Side-chain replacements in a minibinder against Euzebya Dabb

The target was the stress responsive alpha-beta barrel domain protein Dabb from Euzebya.

Target sequence: MLTHIVLFDVDTPDNAEEVVRRLTEMAPKIDVVESLEVGRDVIGSDRSWQIGLIVKLADRDALDTYATHPEHVAVLEFIRAVVTRSAAVDFIS

Starting binder: SNHYELSYEEMVSPVKTWLKHAEAKPEFKEDAKEYKRLLKELEAAKDDEKKRREVFKKAIYAGNGSV

The two are predicted to dock like this:
Amino acid sequence: MLTHIVLFDVDTPDNAEEVVRRLTEMAPKIDVVESLEVGRDVIGSDRSWQIGLIVKLADRDALDTYATHPEHVAVLEFIRAVVTRSAAVDFIS
Amino acid sequence: SNHYELSYEEMVSPVKTWLKHAEAKPEFKEDAKEYKRLLKELEAAKDDEKKRREVFKKAIYAGNGSV
């Protein structure tokens, strides 16, 4: 199983809500997504990121299918217009 | 391997857009540099679907906001 995790900040709170909505609506449209959790941070400390995403996929091939899927590319187009910083990790377990 | 196939234009168009967004933000200077390099690689691989797909994946994974 591959776990894809992204932490990211965006320019405005309205755009943060829009990102969460778009990622949530995207998930059922991509067959290789075994699970997707996305949400806004509730702590707001100096160490906090604004948005967290966790995606579970079968393997590296499934990650490549997810990454290049038209529904994902459409969401990515919006996110890359508004993102201010991000970090990611991908691990096998 | 991935079975969903994008045309050359479907790969280049989003990368050009990502480049524009990165160029507008000084903190994304390295993203912009990488997108420019990868756009040249996409053009060089225009008629090689397997190669241009690998380049497009690099553009997806390389920049801020990869989700």

Every structure and outcome here came from a model's prediction rather than an experiment.

The first candidate, F28→P + N64→L, was predicted to hurt binding relative to the starting binder, the initial reference. Proline lost the ring's packing against target V83 and T84. Leucine reached target V83 and R85 but gave up hydrogen bonds to S86. Either loss could have mattered.

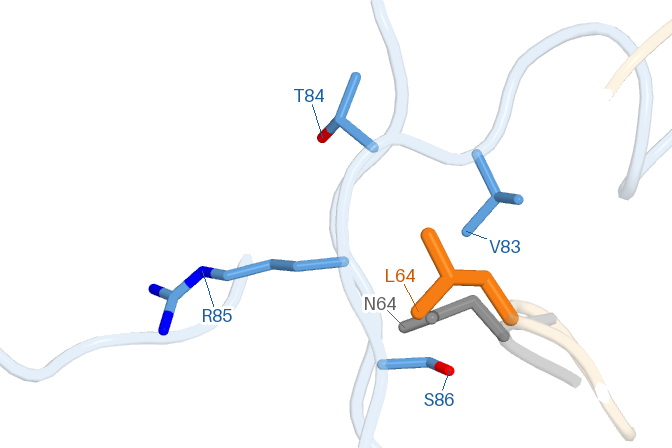
N64→L near target V83, R85 and S86, with the old side chain gray, the new one orange and target residues blue. Each close-up shows one of several predicted models, with close polar atoms joined by dashes; the text counts only contacts that most of the models share.

Computationally, the binder carrying T17→D + I60→M bound less favorably than the reference. Aspartate put a negative charge beside target E77, a plausible source of repulsion. Methionine traded target T68 for V73, and binder R53 also lost T68, so charge may not have been the only cause.

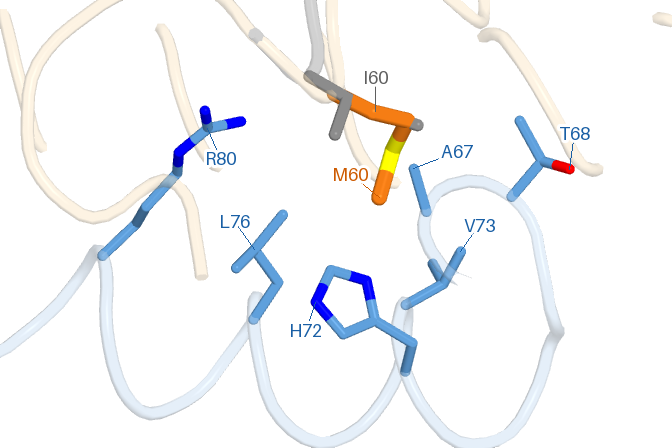
I60→M beside target A67, T68, V73 and L76.

Binding was modelled for F28→Y, which hurt it greatly. Tyrosine formed a hydrogen bond to the backbone of target T84 but lost the packing against V83 and T84. This lone replacement suggested that nonpolar contact was worth more here than the new bond.

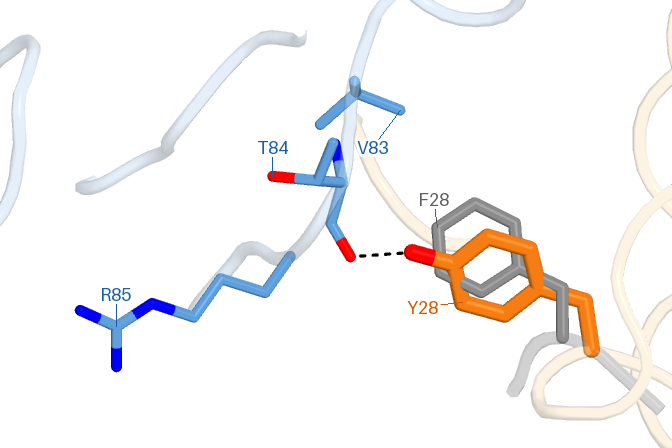
F28→Y beside target V83, T84 and R85.

The R53→V + V67→G change was about neutral for predicted binding and was not kept. Position 53 lost its hold on target T68. Glycine gave up packing in the target's largely hydrophobic pocket around F8, L53 and I79, though backbone bonds to Y66 and H72 survived. The contacts did not explain why these losses cost so little.

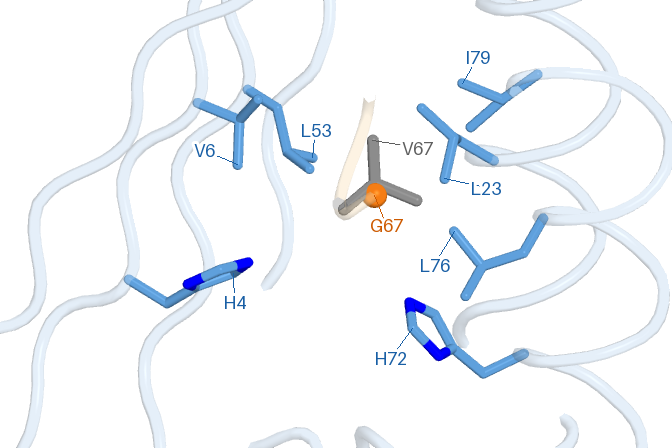
V67→G among target H4, L23, L53, H72 and I79.

In the model, the binder carrying H21→Y bound more favorably than the reference and took its place. Tyrosine kept histidine's contacts with target R80 and A81 and added E77, while binder K25 gained a bond to the backbone of target A81. The larger ring probably covered this helix better.

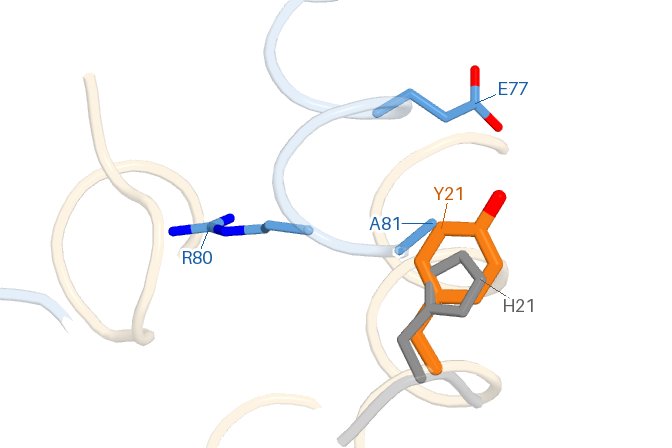
H21→Y beside target E77, R80 and A81.

Binding was computed for Y35→E + R53→M, which weakened it. Glutamate turned a hydrogen bond with target R80 into a salt bridge, and methionine still touched target T68 but no longer hydrogen-bonded to it. The whole binder also shifted, making the cause hard to locate.

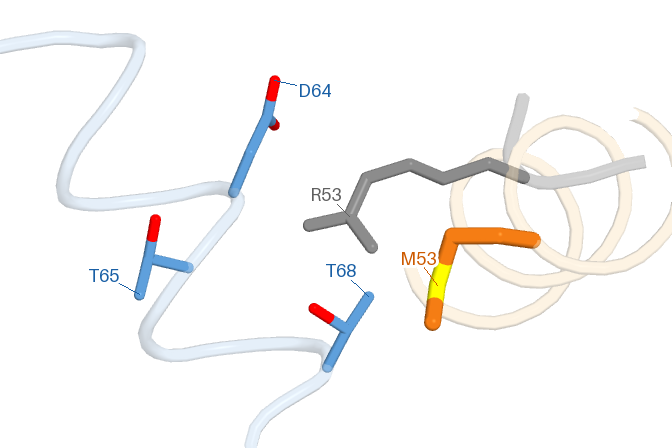
R53→M near target D64, T65 and T68.

The Y21→E + F28→V change hurt predicted binding. Glutamate kept only target A81 from the ring's contacts, valine made no lasting contact, and binder K25 lost its bonds to the backbone of target A81 and V83. Removing both rings probably left this stretch poorly covered.

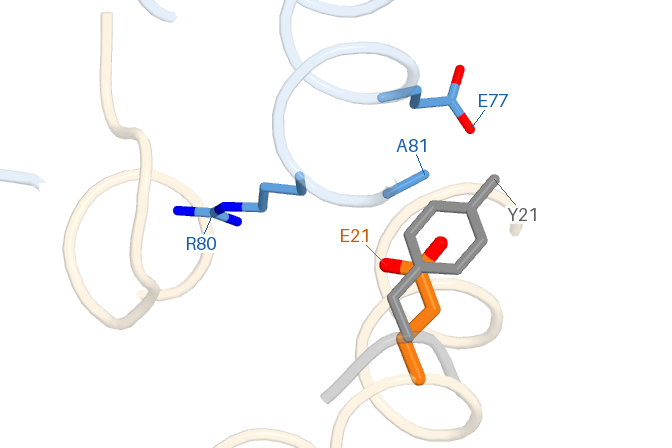
Y21→E beside target E77, R80 and A81.

Computationally, the binder carrying N64→G bound comparably to the reference, which stayed. Glycine lost the hydrogen bonds to target S86 but kept the backbone bond to R80. The asparagine side chain thus looked dispensable, making F28→P the likelier liability in the first candidate.

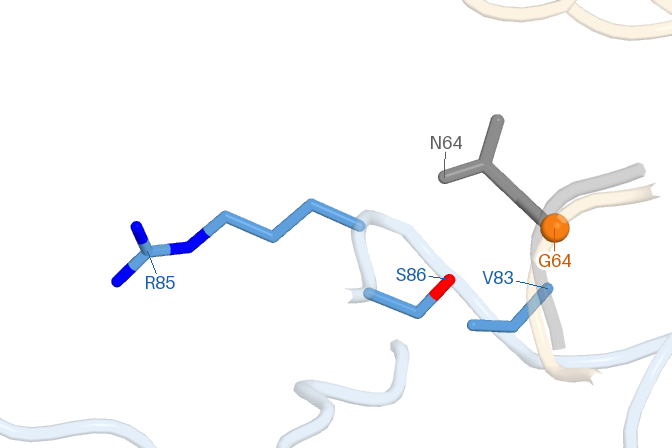
N64→G near target V83, R85 and S86.

Binding was modelled for F56→E + I60→V, which weakened it sharply. Valine retained isoleucine's partners, whereas glutamate kept target T68 but lost V73. Putting a charge where a ring had met nonpolar surface was plausibly costly, although the smaller valine could also have contributed.

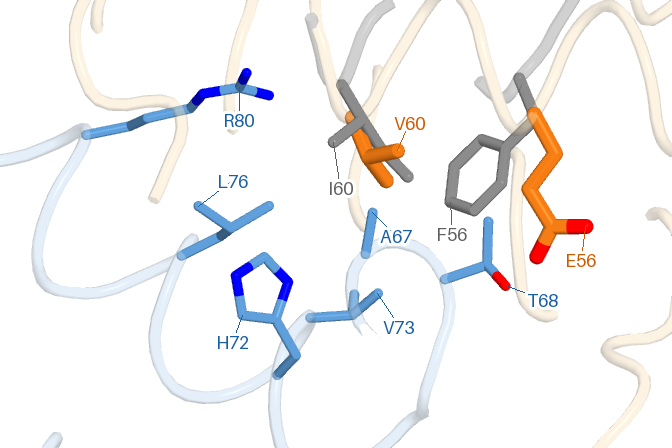
F56→E and I60→V near target A67, T68, V73 and L76.

The P14→Y + R52→W change helped predicted binding, and both replacements entered the reference. Tyrosine kept target V73 and added E77, while binder L6 and W18 also gained contact with target V73. Neither residue at position 52 made lasting contact with the target. Broader helix coverage was the visible explanation, but an indirect effect of tryptophan remained possible.

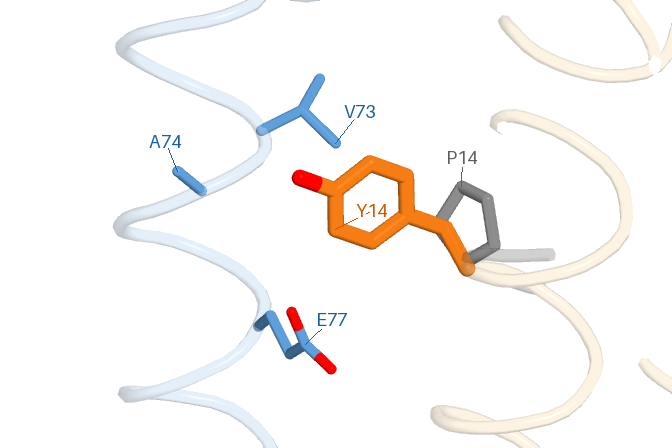
P14→Y beside target V73, A74 and E77.

In the model, the binder carrying W18→F + N64→H bound more favorably and became the reference. Phenylalanine kept target L76 and R80 and exchanged V73 for E77. Histidine traded a hydrogen bond to target S86 for packing against R85. Binder I60 and Y61 also reached target V73 and L63, respectively, suggesting a better fit that could not be credited to either replacement alone.

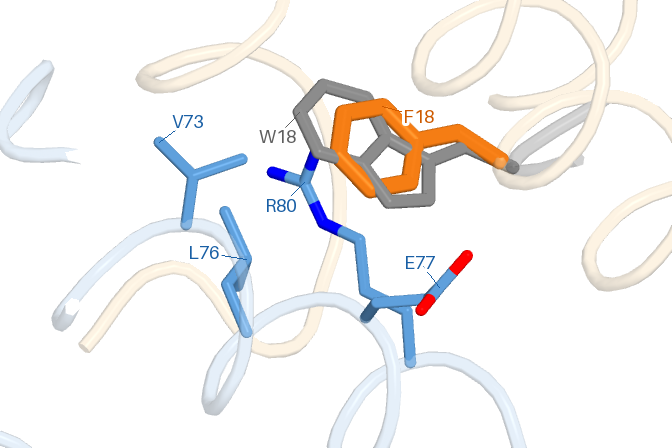
W18→F beside target V73, L76, E77 and R80.

Binding was computed for N2→S + Y21→V, which neither helped nor hurt, so the reference stayed. Binder N2 had only grazed the target, and serine made no lasting contact. Valine kept target A81 but lost E77 and R80. New hydrogen bonds from binder K25 and S66 may have compensated.

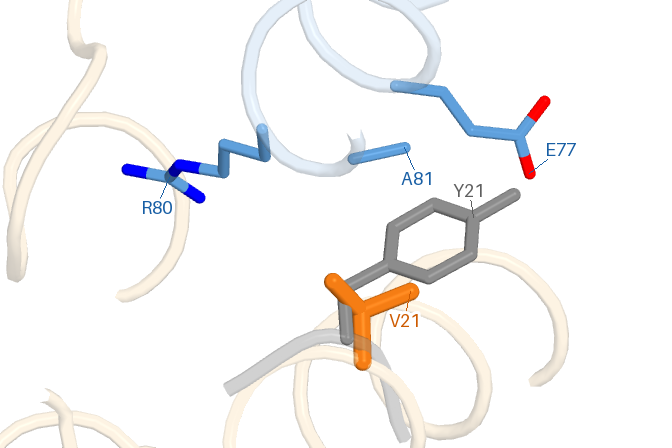
Y21→V beside target E77, R80 and A81.

The F28→N change was predicted to hurt binding. The smaller, polar asparagine lost the packing against target V83 and T84. Proline, tyrosine and valine had all lost it too, strengthening the inference that phenylalanine fitted this spot particularly well.

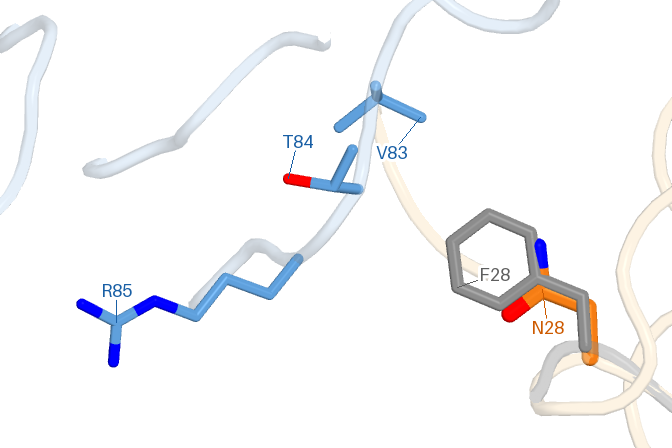
F28→N beside target V83, T84 and R85.

Computationally, the binder carrying Y21→L bound about as well as the reference and was not adopted. Leucine kept target R80 and A81 but lost E77. Together with the valine result, this suggested that an aliphatic side chain could stand in for the ring in this background.

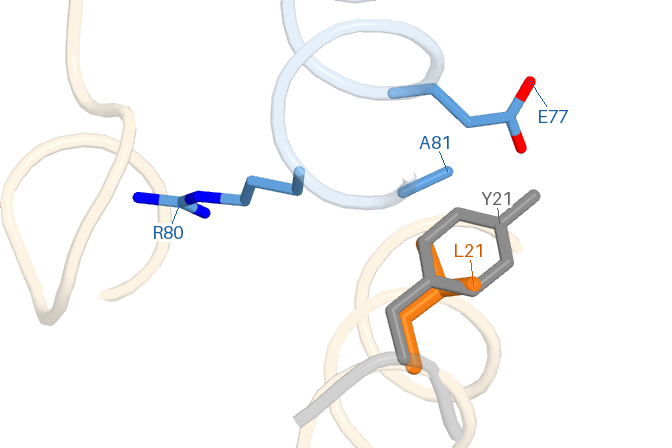
Y21→L beside target E77, R80 and A81.

Binding was modelled for F56→N + V67→M, which hurt it. Asparagine lost contact with target V73. Methionine lost target L53 but reached L23, V75 and L76, so touching more of the pocket did not ensure a gain. Losing the F56 ring was again a plausible cause, though it was never tested alone.

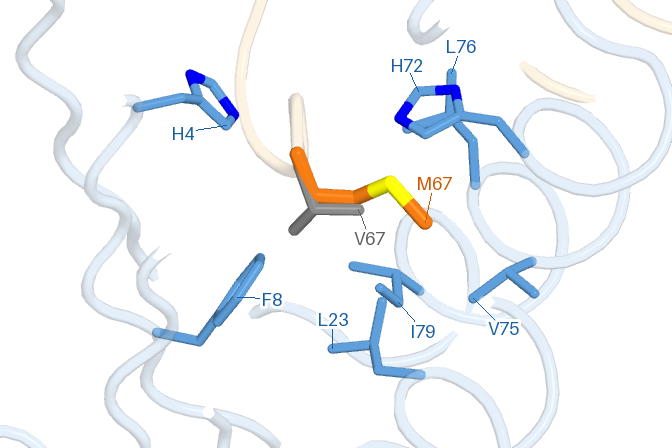
V67→M among target F8, L23, H72, V75, L76 and I79.

The Y14→L + G65→Q change greatly hurt predicted binding. Leucine retained target V73 and E77, and glutamine added contacts with target R80 and V83. However, binder F18 lost target L76, binder I60 lost target V73, and binder H64 lost its backbone bond to target R80. Replacing the flexible glycine may have distorted the loop, though leucine could have shared the blame.

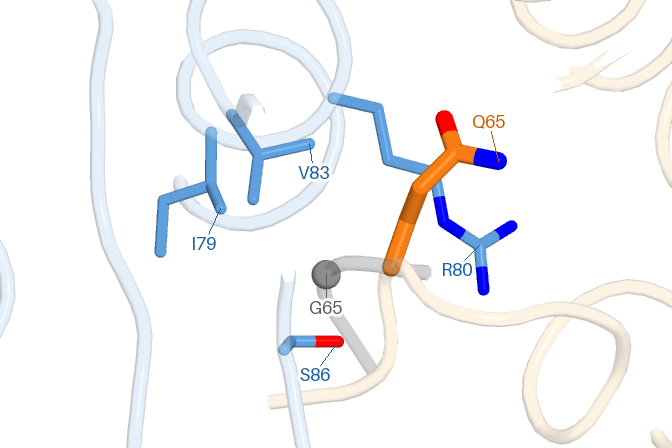
G65→Q near target I79, R80, V83 and S86.

In the model, the binder carrying L6→Y + K25→R bound less favorably than the reference. Tyrosine kept target P70 and V73 and added a bond to the T68 backbone. Arginine bonded to the target backbone at V83 instead of R80 and A81. These exchanges did not clearly explain the decline.

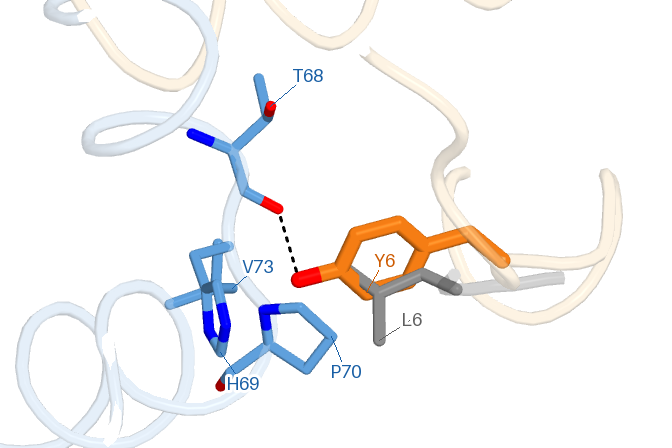
L6→Y near target T68, P70 and V73.

The best design overall carried P14→Y + W18→F + H21→Y + R52→W + N64→H. Its interface was modelled with confidence, and it was predicted to bind far better than the starting binder.

Final binder: SNHYELSYEEMVSYVKTFLKYAEAKPEFKEDAKEYKRLLKELEAAKDDEKKWREVFKKAIYAGHGSV

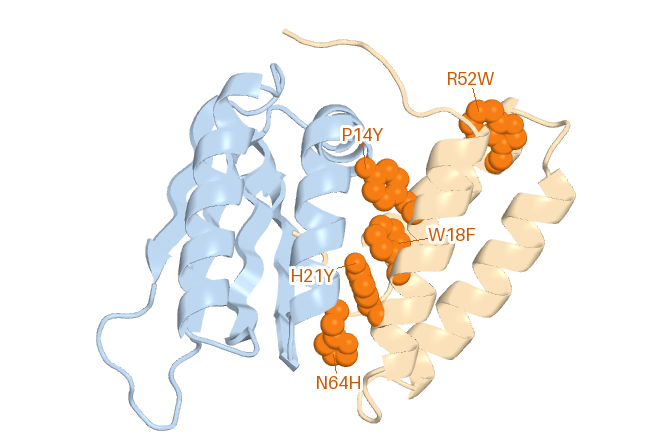
The final complex, with the target pale blue, the binder pale orange and side chains that differ from the start as orange spheres.

Overall, the predictions favored a binder that covered the target's helical surface from V73 to A81 with aromatic or hydrophobic side chains: Y14, F18, F56, I60 and tyrosine at 21, where leucine or valine was also tolerated. Against target V83 and T84, they preferred binder F28 to every alternative tried. Around this packing, the best model held target R80 through binder Y35 and the backbone at 59, 60, 62 and 64, and target D64 through binder K57 and Y61. Binder V67 sat in the hydrophobic pocket, though its side chain appeared dispensable, as did the original asparagine at 64.

The predictions disfavored candidates that put acidic residues at binder positions 17, 21, 35 or 56, replaced F28 or F56, or put glutamine in place of G65. Apart from F28, those cautions came from paired replacements and were less certain. In general, the predictions favored preserving and extending nonpolar packing over trading it for an extra hydrogen bond.